A nanobody against a DUF2384 domain-containing protein

A helical glutamate, with aspartates and glutamines close by, marked the site addressed on this DUF2384 domain-containing protein from Gammaproteobacteria. The binder was a nanobody. All structures and binding effects described here were inferred by computation, and none was observed in an experiment.

Target sequence: MTTDIWNPTQKSIQSSYVINMTFLQSIIQLMEDNDSLSVESLLTHEEQQKHRFIMQLPKEQWFAIKDSLSVDDIHLLIKFFTLAEMQFSDWTGKEKSPVIWLTKILRQKGKILEKELLLWIKENSSNKFLPYGAL

Starting nanobody: EVQLVESGGGLVQPGGSLRLSCAASDYTSSLIYVGWYRQAPGKGREFVAAIRRSGKTVYADSVKGRFTISRDNSKNTVYLQMNSLRAEDTAVYYCAAVRRRGSLYEYWGQGTQVTVSS

This is the structural model for those sequences.
């Protein structure tokens, strides 16, 4: 008996997960309407489980859609993913967090992460890699 | 449940224009998101443009400056004005919308064919 128990269902879902633009646009709209630091109620537990691998997507998927995201959209997504890593079960990004890729996209658009947003990220996340990633 | 009906597709020469319509069976003011996607033969479905409930618009890079999405909430209809059409714009165009009712629910139209050919 092998000690490596392979879970093809979970591995297949993770390897096939790609960015869904209708989902991202929905999240951006929900964040525009959100007036609190809580994102727990924005998605049901079932939706949280379905989308958890978004936290693990490679940089290339985010860069492929960079031109469909405004600076304001990027700011809202940075806030969402910062909070979601802390509040949603199994939404672990660490050094793969979308916040890191979105911060790099922001710089490619000629913007820097303003001091206020940087401090906000540090205040609202225990992920030490945010927002710049591993050096 | 929201029903979406696309119209306005057809055959057009390169450089021409078409205006697509997406009529919704419910108030477009209550939809979180209405967008357009397209699928060419043998290809996956790709994002084209969207308008969010806030009124903000977003476009794929390949259509920026040529396509304009708009919404008329009095007619519960979203439009895609397509100018400077190219052969690579040939596809079936689908309207999609999202409504939140506890969960996020996606709705899709049946599509309208756009063919750009000389």
């Amino acid at each position: 008996m092998t000690t490596d128990i392979w879970n093809p269902t979970q591995k297949s879902i993770q390897s096939s997960y790609v960015i869904n633009m209708t989902f991202l646009q929905s999240i951006i709209q929900l964040m525009e309407d959100n007036d609190s630091l809580s994102v727990e109620s924005l998605l049901t537990h079932e939706e949280q489980q379905k989308h958890r691998f978004i936290m693990q997507l490679p940089k290339e998927q985010w860069f492929a859609i960079k031109d469909s995201l405004s600076v304001d959209d990027i700011h809202l997504l940075i806030k969402f993913f910062t909070l979601a890593e802390m509040q949603f079960s199994d939404w672990t990004g660490k050094e793969k967090s979308p916040v890191i890729w979105l911060t790099k996209i922001l710089r490619q658009k000629g913007k820097i992460l303003e001091k206020e947003l940087l401090l906000w990220i540090k205040e609202n996340s225990s992920n030490k890699f945010l927002p710049y990633g591993a050096l | 449940e929201v029903q979406l009906v696309e119209s306005g597709g057809g055959l057009v020469q390169p450089g021409g224009s078409l205006r697509l319509s997406c009529a919704a069976s419910d108030y477009t003011s209550s939809l979180i998101y209405v967008g357009w996607y397209r699928q060419a033969p043998g290809k996956g479905r790709e994002f084209v443009a969207a308008i969010r409930r806030s009124g903000k618009t977003v476009y794929a890079d390949s259509v920026k400056g040529r396509f304009t999405i708009s919404r008329d909430n009095s007619k519960n209809t979203v439009y895609l004005q397509m100018n400077s059409l190219r052969a690579e714009d040939t596809a079936v165009y689908y309207c999609a919308a999202v409504r939140r009712r506890g969960s996020l629910y996606e709705y899709w139209g049946q599509g309208t064919q756009v063919t750009v050919s000389s």

Numbering is sequential along each chain and follows no antibody scheme. That glutamate, the target's Glu32, faced the nanobody's CDR2 loop. Each mutant was compared with the parent sequence, meaning the best design up to that point.

The first mutant was Y33R/R52L/V98I. Binder Tyr33 had rested on target Thr22 and Gln25, and Val98 had grazed Thr22 and Ser26. Binder Arg52 had hydrogen-bonded to Gln25, lain against Ile28 and Gln29, and formed salt bridges with Glu32 and Asp73. The combination was likely a large setback. No reliable complex emerged, so the loss could not be traced to any one change.

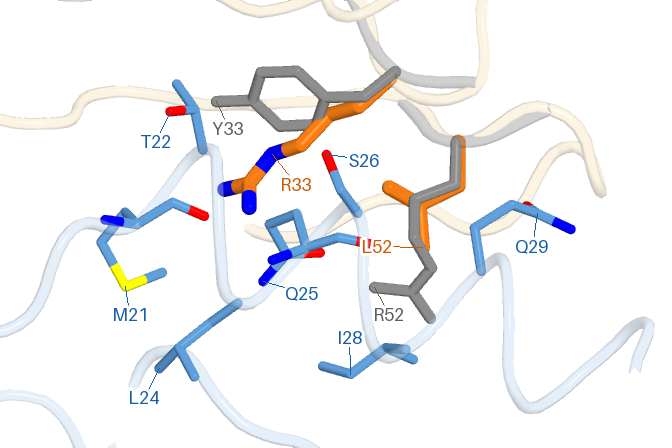
R52L and Y33R laid onto the parent's pose near target Thr22, Gln25, Ile28 and Gln29, with old side chains gray, new ones orange and target residues blue. Here and below, any dashes link polar atoms that lie close in one sampled model; the description keeps to bonds found in a majority of the models.

S54Y replaced a CDR2 serine that had hydrogen-bonded to target Glu32 and, through its backbone, to Gln29. Predicted affinity worsened. The tyrosine leaned on Gln29 and bonded to Asp33, while binder Lys56 gained a salt bridge to Asp73. These contacts apparently did not repay the loss of the serine's short-range bonds.

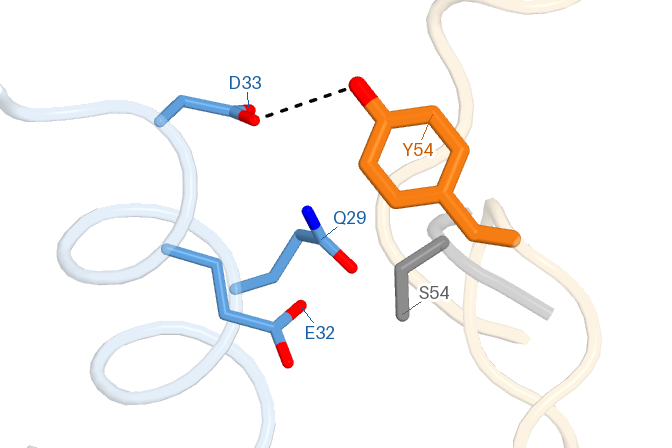
S54Y beside target Gln29, Glu32 and Asp33.

R53T/K56Y/L104H altered CDR2 and CDR3. Binder Arg53 had held target Gln29 and paired with Asp33, Lys56 had paired with Glu32, and Leu104 had lain against Phe23, Ser26 and Glu47. The computed verdict was a heavy loss. The mutant could not be placed with confidence, although removing positive charges from an acidic patch was a plausible contributor.

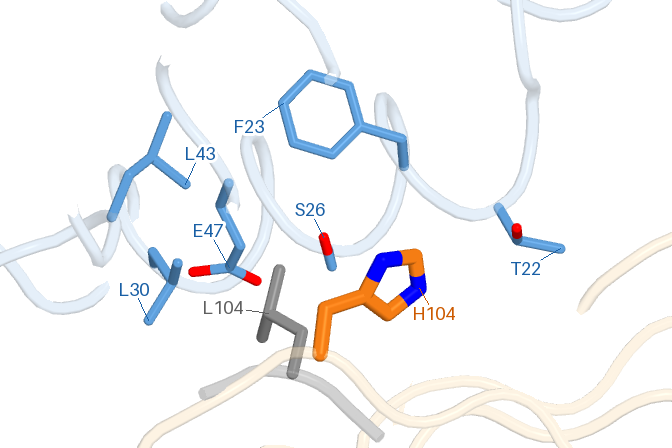
L104H near target Phe23, Ser26 and Glu47.

In V58A/R100K/S103E, binder Val58 had rested on target Ser68, and Ser103 had brushed Thr44 and Glu47. Binder Arg100 had lain on Leu30 and Leu42 while bonding to the backbone of Ser41 and Leu42. This mutant was predicted to bind more tightly and became the parent sequence. Lys100 kept the leucine contacts and the bond to Leu42, Ala58 only skimmed Gln25 and Ser68, and Glu103 settled against Glu47. The contacts did not explain the gain, particularly as Glu103 sat near the like charges of target Glu46 and Glu47.

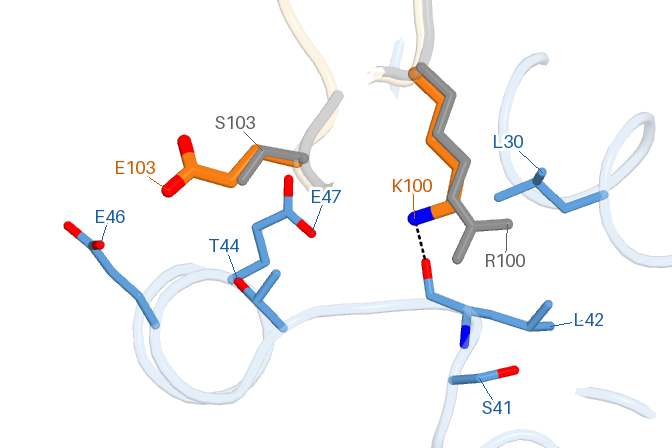
R100K and S103E with target Leu30, Leu42, Glu46 and Glu47.

Y33V exchanged the CDR1 tyrosine lying on target Thr22 and Gln25 for a small branched residue. It was likely an improvement, and the change was carried forward. Val33 fitted against Gln25 and Ser26, suggesting that a compact nonpolar group suited this helix face better than an aromatic ring.

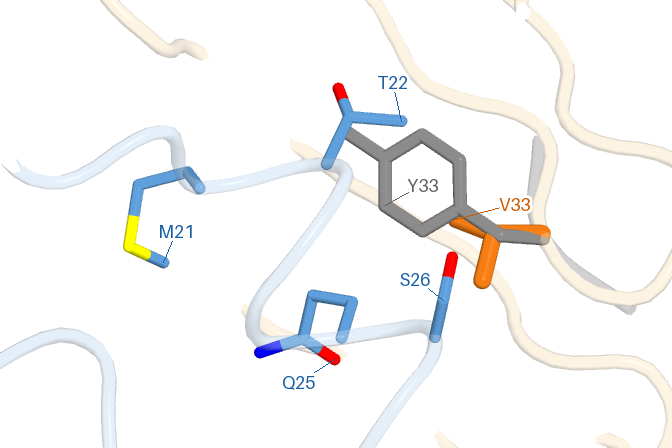
Y33V beside target Thr22, Gln25 and Ser26.

Next came R52K/R53K/G102T. The binder's arginines had formed salt bridges with target Glu32, Asp73 and Asp33, while Gly102 had hardly met Thr44 and Glu47. Modelled affinity fell. Lys52 still met Gln25, Ile28 and Gln29, Lys53 still held Gln29, and Thr102 grazed Thr44, but the arginines' salt bridges were gone. Keeping the charge apparently did not replace the reach and geometry of a guanidinium group.

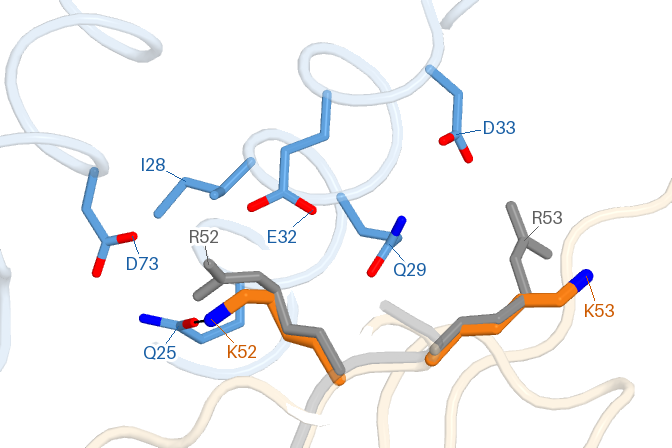
R52K and R53K facing target Gln29, Glu32, Asp33 and Asp73.

R52G/R53K/Y59F changed the same arginines along with binder Tyr59, whose backbone had bonded to target Ser68. The prediction was a loss. Phe59 preserved that bond, but Gly52 scarcely reached Gln29 and Lys53 retained only its backbone bond there. Binder Lys56 picked up Asp73, which was probably too little to replace the arginines' contacts.

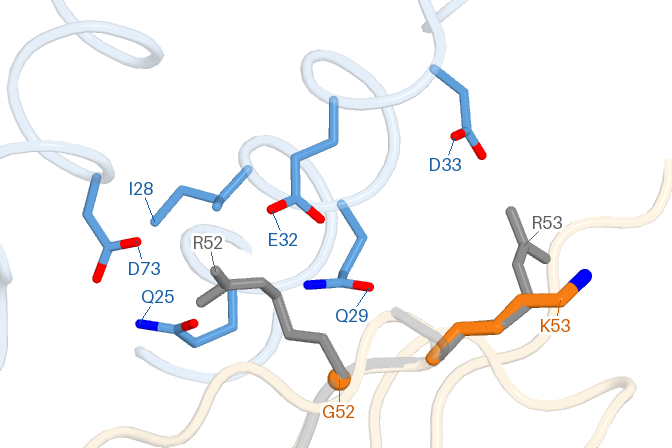
R52G and R53K near target Gln25, Gln29, Glu32 and Asp33.

In I32W/V33Q/E103N, binder Ile32 had touched target Ser26 and Leu30, Val33 had touched Gln25 and Ser26, and Glu103 had adjoined Glu47. The mutant was expected to bind far more loosely than the parent sequence. It gave no dependable pose, so crowding by the larger CDR1 side chains remained a conjecture.

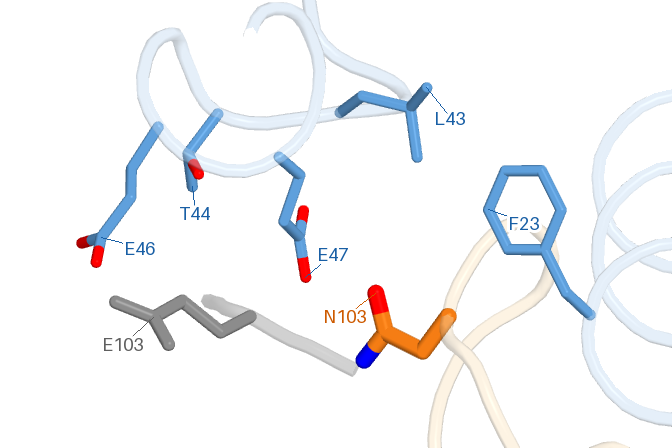
E103N laid onto the parent's pose near target Thr44, Glu46 and Glu47.

R52P/A58L/Y59S replaced the binder's arginine bridging target Glu32 and Asp73, together with the alanine and tyrosine near Ser68. It was likely a major setback. Pro52 touched only Gln29, Leu58 met Gln25, and Ser59 kept the backbone bond to Ser68. Despite some new contacts elsewhere, binder Arg53 let go of Gln29 and Ser54 lost Glu32, which suggested that CDR2 as a whole had been disturbed.

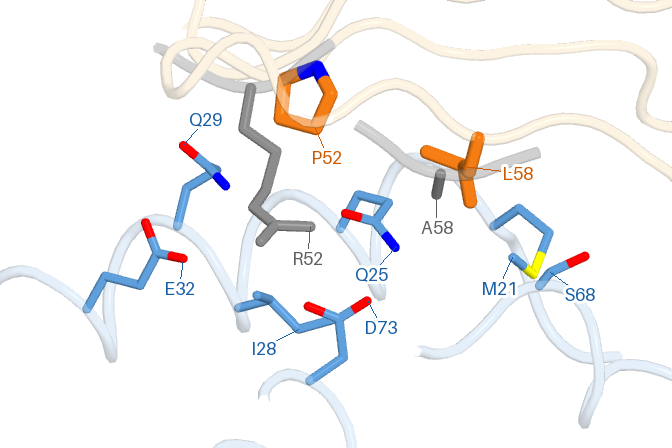
R52P and A58L with target Gln25, Gln29, Glu32 and Ser68.

V33A/R99S/G102D shortened the binder's valine on target Gln25 and Ser26 and changed CDR3 residues that had made little or no contact. Computed affinity declined. Ala33 kept Gln25 but not Ser26, and neither Ser99 nor Asp102 engaged the target steadily, although binder Glu106 gained a bond to Asn20. Alanine may have been too small, or a more negative CDR3 may have been unwelcome near the target's glutamates.

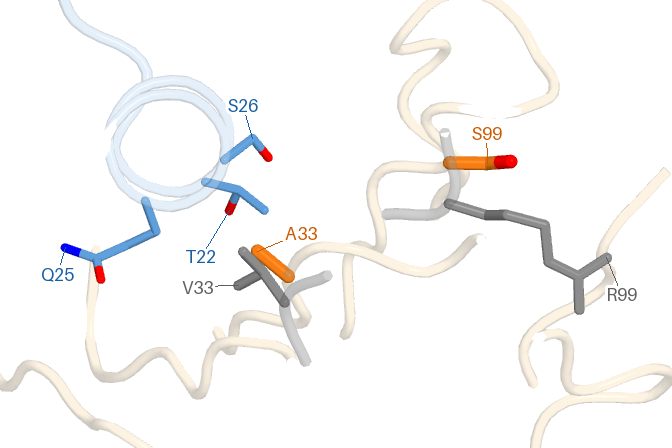
V33A and R99S with target Thr22, Gln25 and Ser26.

R52L alone put a hydrocarbon in place of the binder's arginine, which had spanned target Gln25, Ile28 and Gln29 and reached Glu32 and Asp73. The modelled verdict was a loss. Leucine preserved the packing but had no means of forming the hydrogen bond or salt bridges. Those polar contacts therefore seemed to matter, even with binder Lys56 taking up Asp73.

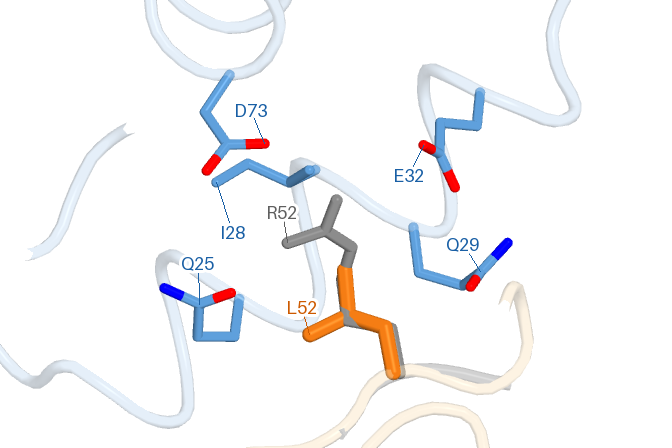
R52L among target Gln25, Ile28, Gln29, Glu32 and Asp73.

R52L/S54R/G102Q combined that change with replacement of binder Ser54, bonded to target Gln29 and Glu32, and of the peripheral Gly102. Binding was predicted to be much looser than for the parent sequence. Leu52 packed as before, Gln102 brushed Thr44, and Arg54 lay against Glu32 and paired with Asp33. An arginine at this nearby position apparently could not stand in for Arg52, and it cost the serine's bond to Glu32.

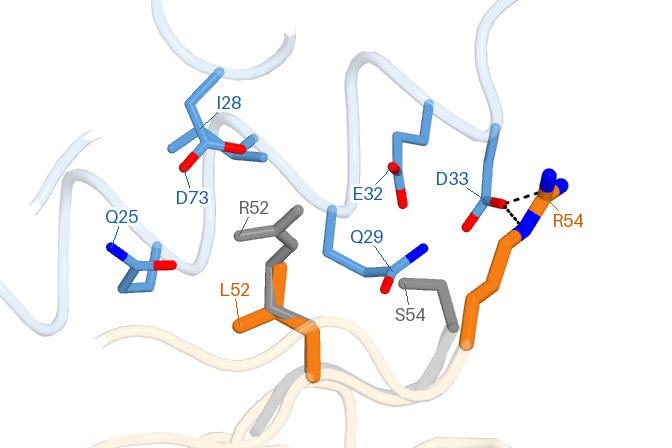
R52L and S54R near target Gln29, Glu32, Asp33 and Asp73.

R52T placed a short polar residue where the binder's arginine had paired with target Glu32 and Asp73. It was likely a severe setback. Thr52 touched Gln25 and bonded to Gln29 but reached neither Ile28 nor the acids. Lost reach probably contributed, though it did not explain why the earlier glycine-containing mutant had suffered less.

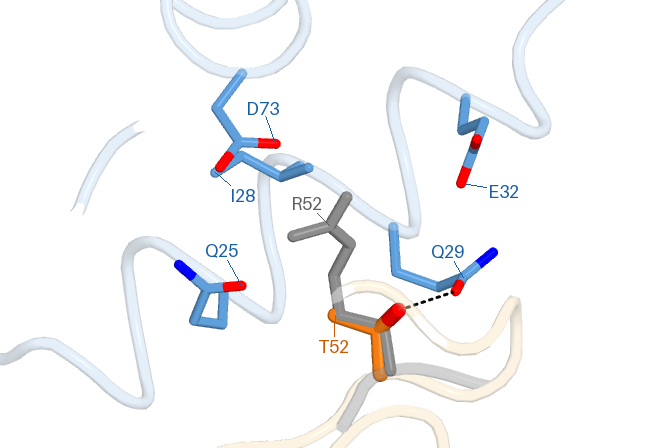
R52T beside target Gln25, Ile28 and Gln29.

R52K, now on its own, kept a long cationic side chain at the binder position that had joined target Gln25 to the acidic patch. Expected affinity worsened. Lysine reproduced the bond to Gln25 and the packing on Gln25, Ile28 and Gln29, yet bridged neither Glu32 nor Asp73. This was the clearest indication that arginine's salt bridges were valuable in themselves.

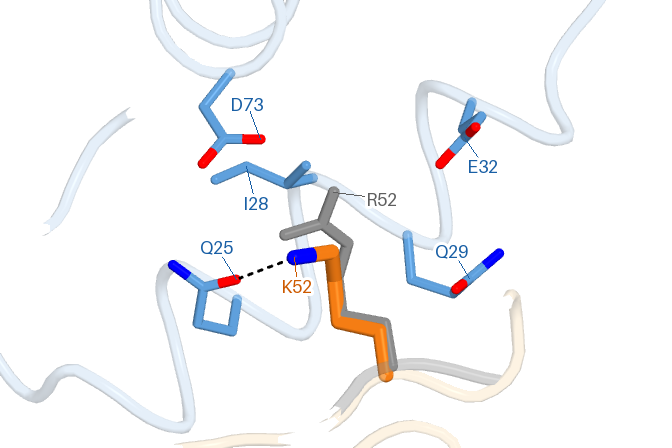
R52K with target Gln25, Glu32 and Asp73.

In A58V/Y59K/L104P, binder Ala58 and Tyr59 had sat by target Ser68, while Leu104 had rested on Phe23 and Glu47 and made a backbone bond to the latter. The computed result was a large loss. Val58 met Gln25 and Ser68, but Lys59 barely reached Ser68 and Pro104 had no lasting contact. Binder Arg53, Ser54 and Lys100 also lost hydrogen bonds as new contacts appeared elsewhere. Proline, which restricts the backbone and lacks an amide hydrogen, may have contributed to this broad shift.

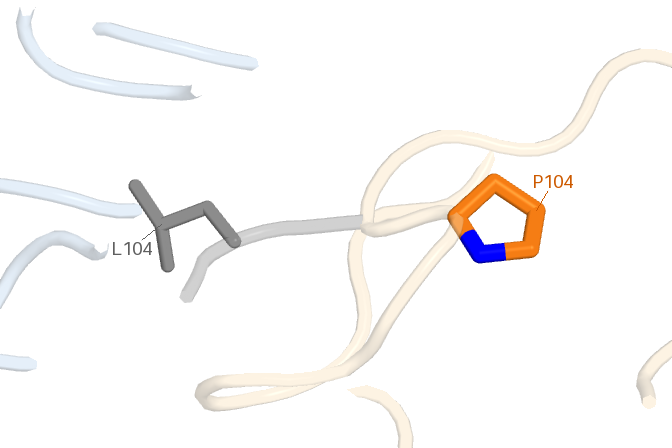
L104P with the parent laid onto the mutant's pose and no target residue near enough to draw.

T28I/R52T/E103S changed binder Thr28, which had made no steady contact, the salt-bridging Arg52, and Glu103 beside target Glu47. The mutant was predicted to bind far more weakly. Ile28 of the binder stayed clear of the target, Thr52 held only Gln29, and Ser103 grazed Thr44 and Glu47. The result resembled R52T alone, so relieving the like-charge contact seemed to offer no rescue.

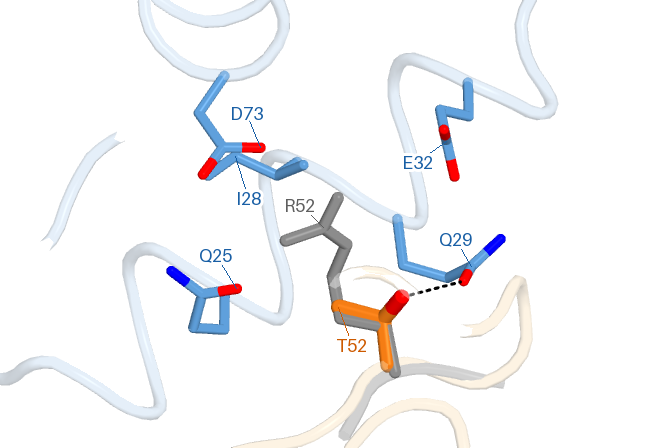
R52T near target Gln29, Glu32 and Asp73.

The best design overall was Y33V/V58A/R100K/S103E, which was predicted to bind far better than the starting nanobody and had a confidently modelled interface.

Final sequence: EVQLVESGGGLVQPGGSLRLSCAASDYTSSLIVVGWYRQAPGKGREFVAAIRRSGKTAYADSVKGRFTISRDNSKNTVYLQMNSLRAEDTAVYYCAAVRKRGELYEYWGQGTQVTVSS

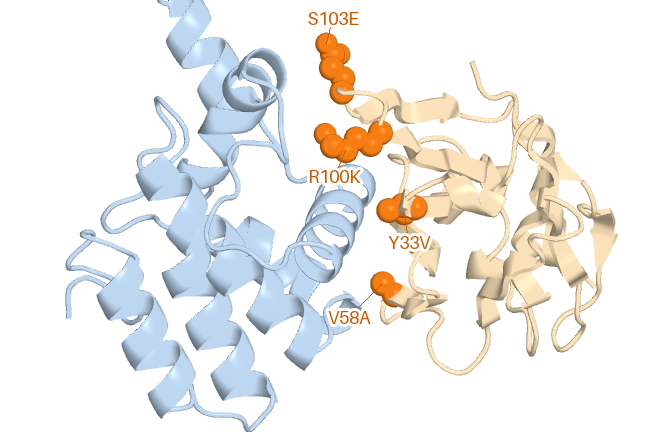
The final complex, with the target pale blue, the nanobody pale orange and side chains that differ from the start as orange spheres.

The predictions favored, above all, arginine at binder position 52, where it could lie along target Gln25, Ile28 and Gln29 and still pair with Glu32 and Asp73. Around it they favored a small hydrogen-bonding serine at 54, with Arg53 and Lys56 facing the acidic patch, although these last residues were changed only in combinations. At position 33 they preferred valine to tyrosine.

The favored binder also set Ile32 and the long stem of Lys100 against target Leu30, and Leu104 against Phe23, while framework Tyr37 and Phe47 met Thr22 and Met21. Ala58, Lys100 and Glu103 were supported only as a group. The predictions argued against every replacement tried for Arg52, even lysine, and against bulk at 54. More tentatively, they also disfavored large residues at 32 and 33 and proline in the contacting loops.